# Fitting an antibody to a nuclear transport factor 2 family protein

How can a binder cover greasy side chains while satisfying the charged groups beside them? This site on a nuclear transport factor 2 family protein from Zunongwangia mixes both: its strands carry aromatic and aliphatic residues, while a helix and nearby loops present carboxylates that are costly to strip of water.

Target sequence: MSLRGKKLVEEFYRLFSNEPKEATALLHPEVTLDWYSSTGYRKLNKTNLTDLIKEMNVSYESLRLETYKTIKEDQNVVIYFSYYVKTIENPEEELPFGDFMVIWELKENLLYKGSQISQLPH

Starting antibody Fv: VH: QVQLVQSGAEVKKPGASVKVSCKASGYISQSEQAHWVRQAPGQGLEWMGNIYMFLPFKKYAPRLQDRVTMTRDTSTSTVYMELSSLRSEDTAVYYCARQSFGTMAYWGQGTTVTVSS VL: DVVMTQSPLSLPVTLGQPASISCKSSQSYVSKKGRTYLNWFQQRPGQSPRRLIYEVSKRDSGVPDRFSGSGSGTDFTLKISRVEAEDVGVYYCMQRVGTISTFGQGTRLEIK

The two are predicted to dock like this:
Amino acid sequence: MSLRGKKLVEEFYRLFSNEPKEATALLHPEVTLDWYSSTGYRKLNKTNLTDLIKEMNVSYESLRLETYKTIKEDQNVVIYFSYYVKTIENPEEELPFGDFMVIWELKENLLYKGSQISQLPH
Amino acid sequence: QVQLVQSGAEVKKPGASVKVSCKASGYISQSEQAHWVRQAPGQGLEWMGNIYMFLPFKKYAPRLQDRVTMTRDTSTSTVYMELSSLRSEDTAVYYCARQSFGTMAYWGQGTTVTVSS
Amino acid sequence: DVVMTQSPLSLPVTLGQPASISCKSSQSYVSKKGRTYLNWFQQRPGQSPRRLIYEVSKRDSGVPDRFSGSGSGTDFTLKISRVEAEDVGVYYCMQRVGTISTFGQGTRLEIK
Repeated sequence: MSLRGKKLVEEFYRLFSNEPKEATALLHPEVTLDWYSSTGYRKLNKTNLTDLIKEMNVSYESLRLETYKTIKEDQNVVIYFSYYVKTIENPEEELPFGDFMVIWELKENLLYKGSQISQLPH
Repeated sequence: QVQLVQSGAEVKKPGASVKVSCKASGYISQSEQAHWVRQAPGQGLEWMGNIYMFLPFKKYAPRLQDRVTMTRDTSTSTVYMELSSLRSEDTAVYYCARQSFGTMAYWGQGTTVTVSS
Repeated sequence: DVVMTQSPLSLPVTLGQPASISCKSSQSYVSKKGRTYLNWFQQRPGQSPRRLIYEVSKRDSGVPDRFSGSGSGTDFTLKISRVEAEDVGVYYCMQRVGTISTFGQGTRLEIK
């Protein structure tokens, strides 16, 4: 039984934190993510997303996702969450990393087109 | 693709301070941190410290912690290293490096700082 | 204080022959997630350093597969299976132990 809809997107972000290979397997080969962050706009393809997932997992001792809400309409899923990190340099203190809202269009039961807005904490 | 551009060469007298900048362009990771590494003429690499662009954490090498200050400007994607009370032994090429996969993957071109009377 | 000791400090090699560089740490460190942050850098004459290997054995993008890293605990090795002219330069290991990053003193690789 394959994951679908909300469960698929929630599983992607669960895997993002600890299982980068499994997380990237949920990305469509032609995936794109339009990301508007505090530092500017970036469009990511599957290669870029795969590198980002790997980088996040190597750069921090731990990543913790706190999901606030997931909403589905047709083939679109919206997820609203925060990331928290423990750094390699200071692993005893959990720090806020950022707040995220992402709309994912699903295709062939994979993450296909994403639109992401994020804000860094202060 | 990340490009790191550092400020130009500096000539300073003993006792002065120097502030070197390092600006990143291109992709900027949310996990971004910058390291400063120096290399005296004919010598090896010496880690000076690191600073996170988007987290309130930084660390200095114990040997330098009394004289080094690292700051950042998130709006311009720029990090700074300031070294005070300069000595002739501080003559070196100063590199910034930005993290990928937990260590210094991208390096600036280096900034030569010469301390002489 | 963490000390990273490389040997040899000077390594003359005949083209096409293998080369091996040792890096020993005065202190072992494994993160809570079981990671060892041991890295190898190459600095060609007149250039900025370039990362070759991260996390002991992982090759950076674009690094030829003749470069390999291995080791655990306090003992680490960089190997070049067949030295080429472009490999001339100084090689540094670097380890992050807790909150501090420390470079080895460097190994100068040169062609006989």

Nothing here is measured: the structures and all effects on binding are a model's predictions. H: and L: mark the antibody's heavy and light chains, each numbered sequentially, and target residues have no prefix. Each variant is compared with the working design, the best so far.

## 1. Aspartate in CDR-H2

H:Y52 rests on T87 and hydrogen-bonds to E89. What does H:Y52D do?

The variant ranks lower, so tyrosine stays. The aspartate cannot be placed reliably, but a short acid probably gives up the ring's packing and repels E89.

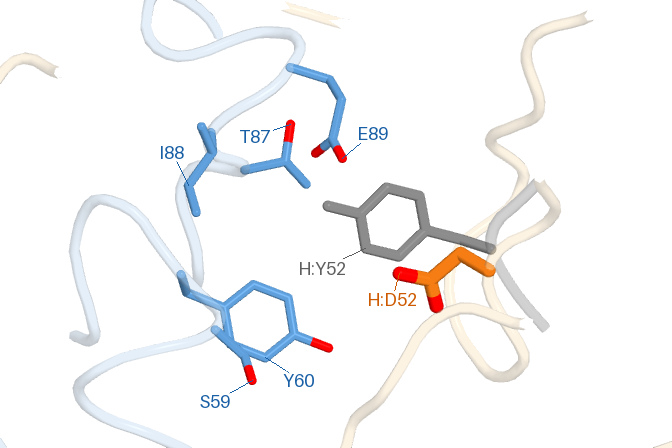
H:Y52D near T87 and E89, with the old side chain gray, the new one orange and target residues blue. Dashes in these pictures mark polar contacts in a single prediction; some don't hold up in repeat predictions, and the text doesn't count them.

## 2. Proline and alanine

H:Q30 in CDR-H1 lies against F97 and L120, while L:T99 in CDR-L3 touches E89. How does H:Q30P + L:T99A fare?

It ranks higher and becomes the working design. Proline keeps glutamine's partners and adds W35, while alanine still meets E89. Extra nonpolar contact may help, but hydrogen bonds also change elsewhere, and neither replacement is tested alone.

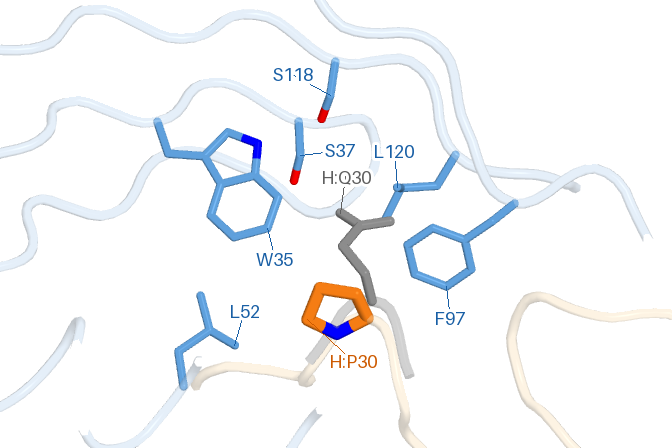
H:Q30P with W35, F97 and L120.

## 3. Methionine and leucine

H:L55 in CDR-H2 nestles against Y60, V85 and F97, and L:Y37 in CDR-L1 hydrogen-bonds to the V58 backbone. What follows from H:L55M + L:Y37L?

The pair underperforms in silico and is dropped. Methionine meets V85 and L95 but leaves the aromatic rings, and L:L37 finds no lasting partner. Either loss could explain the result.

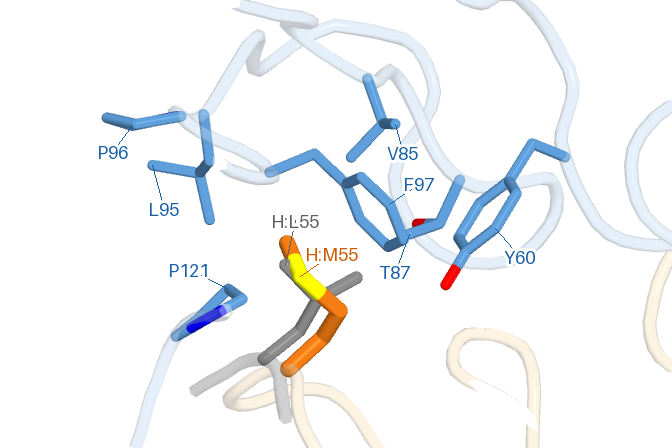
H:L55M among Y60, V85, L95 and F97.

## 4. Tyrosine and asparagine

H:L55 contacts Y60, V85 and F97, while L:K33 in CDR-L1 hydrogen-bonds to the backbones of N57, Y60 and E61. Where does H:L55Y + L:K33N rank?

It ranks lower, leaving the working design unchanged. Tyrosine reaches L95, P121 and the P96 backbone, and asparagine retains only E61. The ring may be too bulky for leucine's niche, though the two effects cannot be separated.

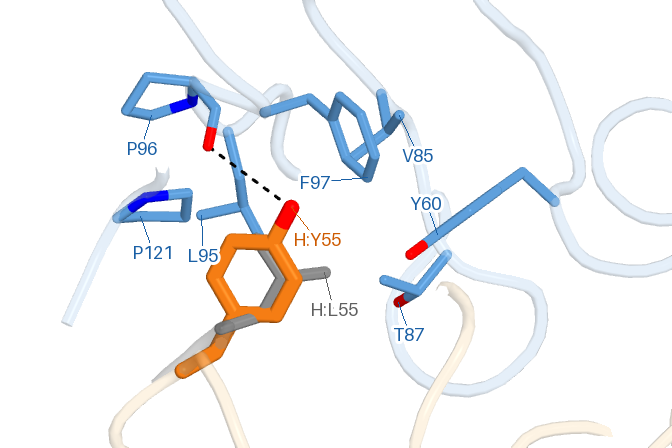
H:L55Y with V85, L95, P96 and P121.

## 5. Glutamine and tyrosine

H:Y27 in CDR-H1 leans on R42, whereas H:M53 in CDR-H2 has no regular target partner. What comes of H:Y27Q + H:M53Y?

This variant underperforms in silico and is set aside. Glutamine trades the R42 contact for a hydrogen bond to the Y41 backbone, and H:Y53 stays unengaged. A flat ring may suit arginine better, although an indirect effect of H:M53Y is possible.

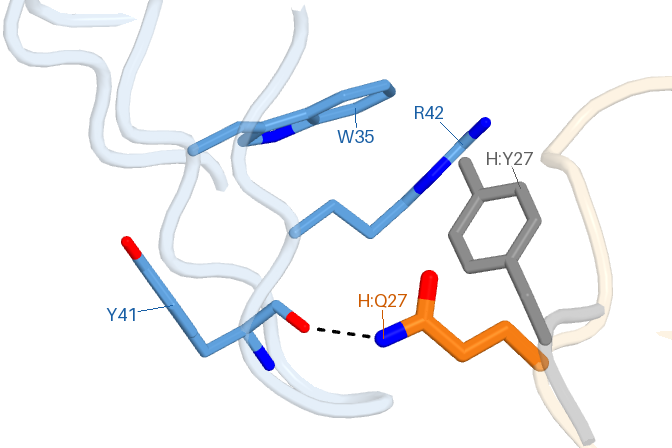
H:Y27Q beside Y41 and R42.

## 6. The first loop of each chain

H:P30 touches W35, F97 and L120. L:R35 hydrogen-bonds to N57 and touches V58 on the helix. How does H:P30Q + L:R35Y compare?

It outperforms the working design in silico, and both replacements carry forward. The restored glutamine loses W35 but hydrogen-bonds to S118, while tyrosine covers N57 and V58. Either the polar bond or the broad ring could contribute.

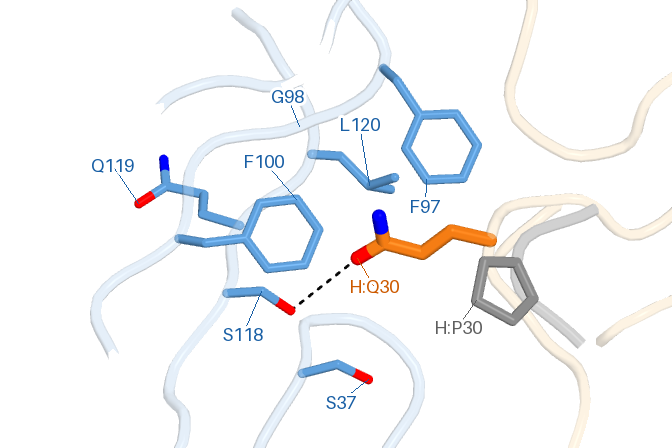
H:P30Q with F97, S118 and L120.

## 7. Methionine in CDR-L1

L:Y35 now lies across N57 and V58. What is the effect of L:Y35M?

The design ranks lower, and tyrosine is retained. Methionine touches V58 but not N57, suggesting that a ring covers this stretch of helix better than a thin, flexible chain.

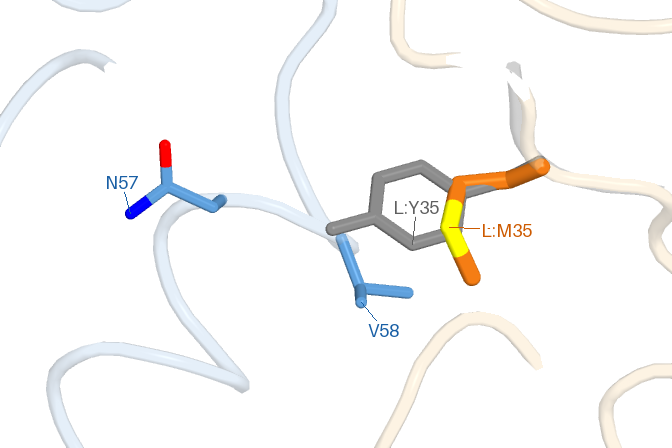
L:Y35M beside N57 and V58.

## 8. Leucine in CDR-H2

H:F54 contacts the loop residues T39 and L120. What happens with H:F54L?

The ranking is about the same, so phenylalanine stays. Leucine keeps L120 and lets go of T39, which implies that this T39 contact adds little.

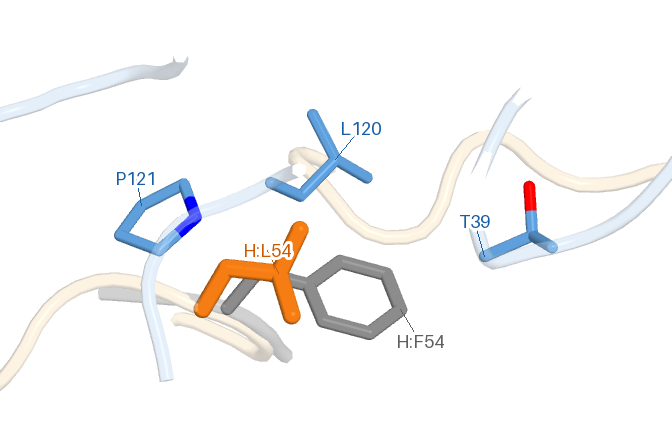
H:F54L near T39 and L120.

## 9. Serine and leucine in CDR-H1

H:I28 makes a backbone hydrogen bond to T39, and H:S31 sits against Y60 and F97. How does H:I28S + H:S31L do?

It ranks roughly level and is not adopted. H:L31 adds M56 to its neighbors, while H:S28 only grazes T39. A gain and a loss may cancel, or both may be unimportant.

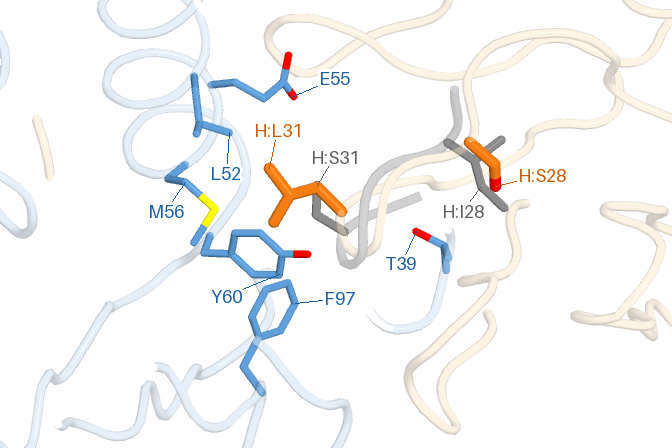
H:I28S + H:S31L with T39, M56, Y60 and F97.

## 10. Changing charges in three loops

H:L55 contacts Y60, V85 and L95. L:K33 hydrogen-bonds to N57 and the S17 backbone, and L:R96 in CDR-L3 touches I88 and forms a salt bridge with E89. What does H:L55E + L:K33N + L:R96L bring?

The variant ranks far lower and is discarded. The antibody shifts on the target: glutamate hydrogen-bonds to Y60 and meets F97, asparagine keeps N57, and L:L96 disengages. Placing a charge among nonpolar residues and breaking the salt bridge are both plausible costs.

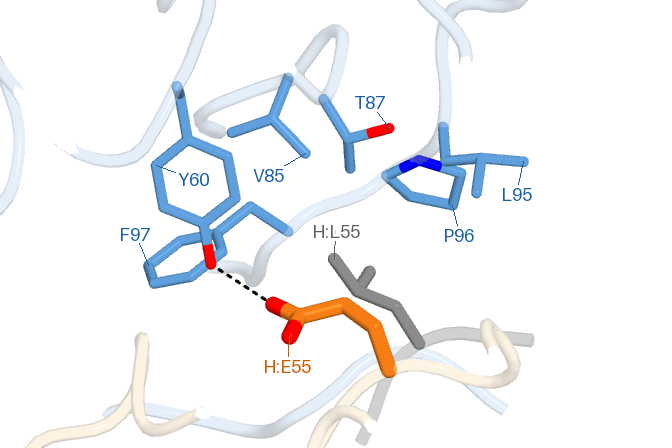
H:L55E among Y60, V85, L95 and F97.

## 11. Histidine in CDR-H2

H:F57 rests against E89 and N90 in a polar loop. Where does H:F57H land?

It ranks higher and joins the working design. Histidine hydrogen-bonds to T87 and E93 while lying against T87, N90 and L95. Its ring probably suits this mixed surface because it offers polar nitrogens as well as a flat face.

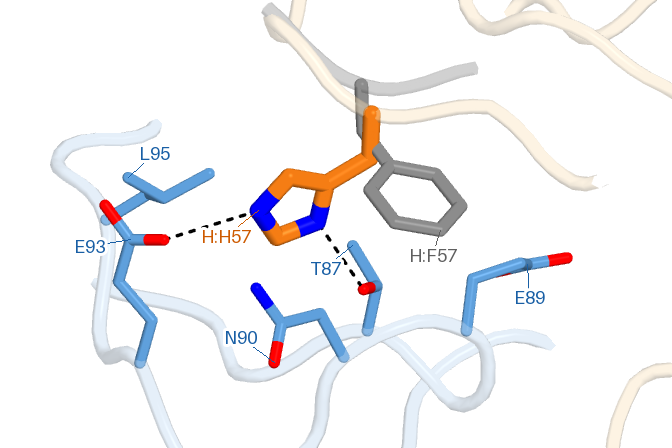
H:F57H with T87, N90, E93 and L95.

## 12. Phenylalanine in CDR-H1

H:Y27 still leans on R42. What does removing its hydroxyl with H:Y27F do?

The ranking is essentially unchanged, and tyrosine remains. Phenylalanine also meets R42, so the ring appears sufficient for this contact.

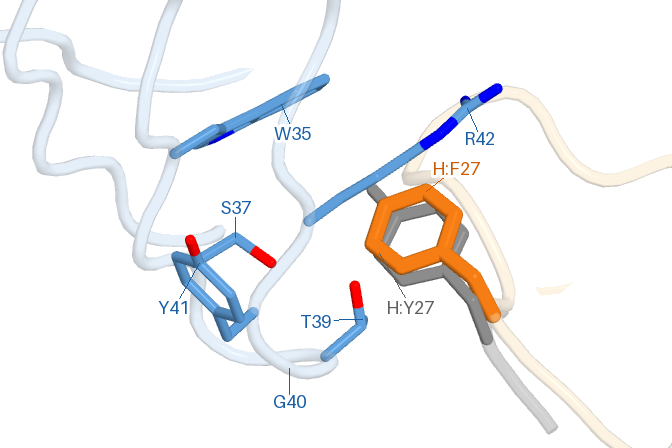
H:Y27F beside Y41 and R42.

## 13. Glutamine and isoleucine in CDR-H1

H:I28 has its backbone bond to T39. H:Q30 touches F97 and L120 and hydrogen-bonds to S118 and the F97 backbone. How does H:I28Q + H:Q30I fare?

It roughly ties with the working design, which stands. H:Q28 engages R42 as H:Y27 loses it, and H:I30 settles against W35, L52, M56 and F97. New nonpolar packing may offset the lost hydrogen bonds.

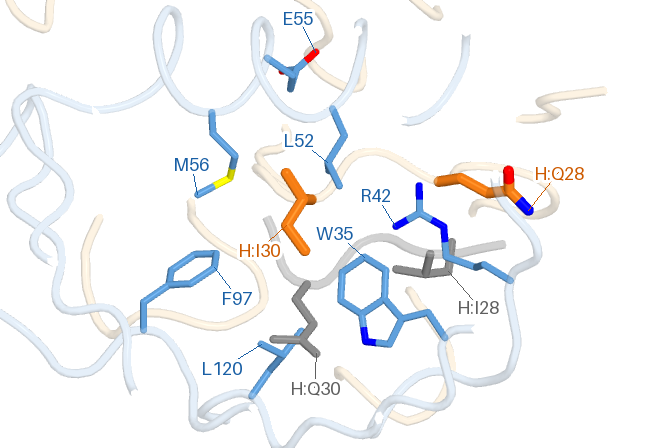
H:I28Q + H:Q30I near W35, R42, L52 and F97, with the old binder overlaid on the new pose.

## 14. Arginine in CDR-H3

H:S100 hydrogen-bonds to E55 on the helix. What results from H:S100R?

Arginine outperforms serine in silico and is kept. It forms a salt bridge with D51, and its length and positive charge likely suit this acidic part of the helix. Elsewhere, H:L55 regains Y60 and H:K59 meets E89.

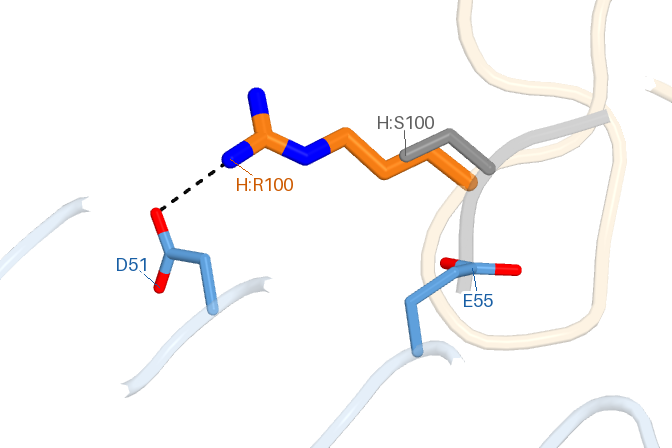
H:S100R with D51 and E55.

## 15. Asparagine, leucine and lysine

H:P56 in CDR-H2 touches L95. H:F101 in CDR-H3 lies on D51 and K54, with a backbone bond to E55, and L:Y35 spans K54, N57 and V58. Where does H:P56N + H:F101L + L:Y35K rank?

It ranks far lower, and nothing carries forward. In a shifted pose, asparagine loses L95, leucine keeps only the backbone bond, and lysine merely brushes N57. Uncovering the helix probably hurts, though losing proline's rigidity may too.

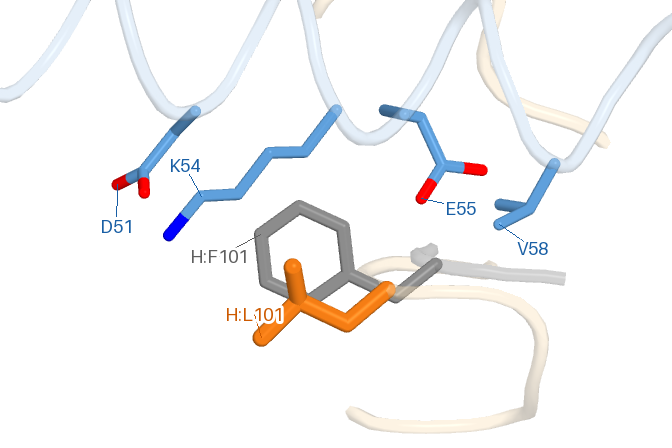
H:F101L against D51, K54, E55 and V58.

## 16. Methionine, asparagine and leucine

H:A34 in CDR-H1 makes no persistent target contact. L:K33 hydrogen-bonds to N57 and the S17 backbone, and L:Y37 touches V58 and bonds to its backbone. What comes of H:A34M + L:K33N + L:Y37L?

The combination ranks higher and becomes the working design. Asparagine hydrogen-bonds to the N57 and Y60 backbones, leucine still touches V58, and the salt bridge from L:R96 to E89 returns. Methionine stays off the target, so contacts do not explain its role. Both light-chain replacements appear earlier in lower-ranking variants, suggesting that their companions or surroundings matter.

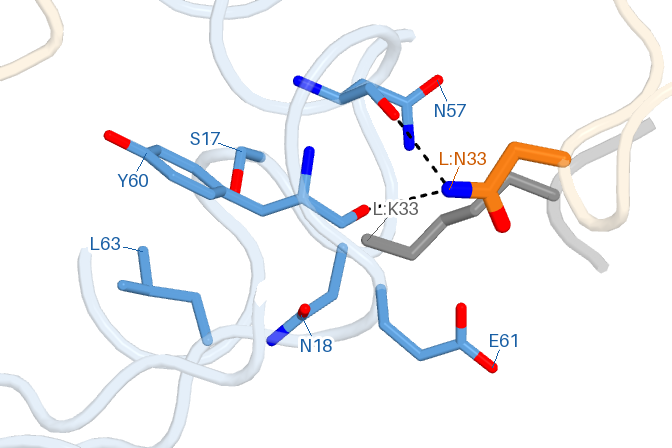
L:K33N with S17, N57, Y60 and E61.

## 17. Valine, isoleucine and glutamine

H:L55 contacts V85 and L95, H:F101 covers D51, K54 and E55, and L:E55 in CDR-L2 forms a salt bridge with K54. How does H:L55V + H:F101I + L:E55Q compare?

It underperforms by a wide margin in silico and is dropped. Valine only skims its neighbors, isoleucine retains just the backbone bond to E55, and glutamine scarcely reaches K54. Lost packing and lost charge pairing probably share the blame.

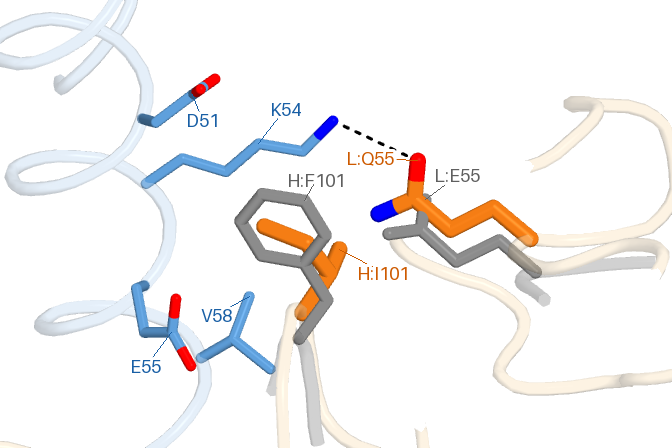
H:F101I + L:E55Q beside D51, K54 and E55.

## What this target wants

Variant 16 is the best overall, ranking far higher than the start with a confidently predicted interface. It carries H:A34M + H:F57H + H:S100R + L:K33N + L:R35Y + L:Y37L + L:T99A.

Final sequence: VH: QVQLVQSGAEVKKPGASVKVSCKASGYISQSEQMHWVRQAPGQGLEWMGNIYMFLPHKKYAPRLQDRVTMTRDTSTSTVYMELSSLRSEDTAVYYCARQRFGTMAYWGQGTTVTVSS VL: DVVMTQSPLSLPVTLGQPASISCKSSQSYVSKNGYTLLNWFQQRPGQSPRRLIYEVSKRDSGVPDRFSGSGSGTDFTLKISRVEAEDVGVYYCMQRVGAISTFGQGTRLEIK

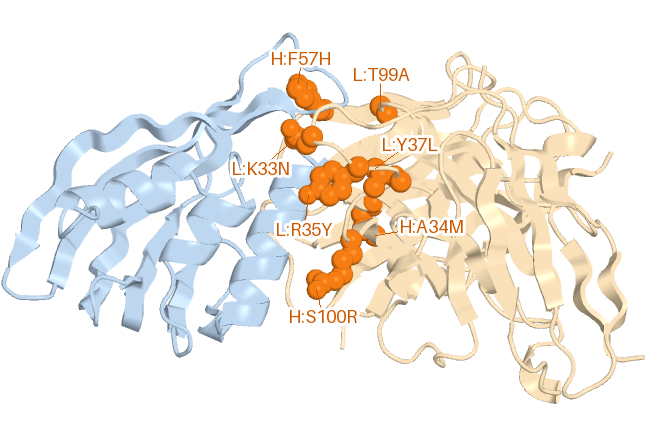
The final complex, with the target pale blue, the binder pale orange and side chains that differ from the start as orange spheres.

Along the helix, the predictions favor arginine at H:100 facing D51 and tyrosine at L:35 over N57 and V58, each supported by a single replacement. Combined variants also argue for an aromatic ring at H:101 and an acid at L:55 opposite K54.

Around T87, E89 and E93, they favor rings that can hydrogen-bond, namely H:Y52 and H:H57, probably aided by the positive charge of L:R96. On the strands, leucine at H:55 appears to suit V85 and L95, although it is never replaced alone. H:27 accepts tyrosine or phenylalanine against R42, H:54 accepts phenylalanine or leucine, and H:30 seems to allow either polar or nonpolar contacts.

The predictions disfavor acids at H:52 and probably H:55, removal of the rings that cover the helix, and combinations that break the salt bridges to K54 or E89.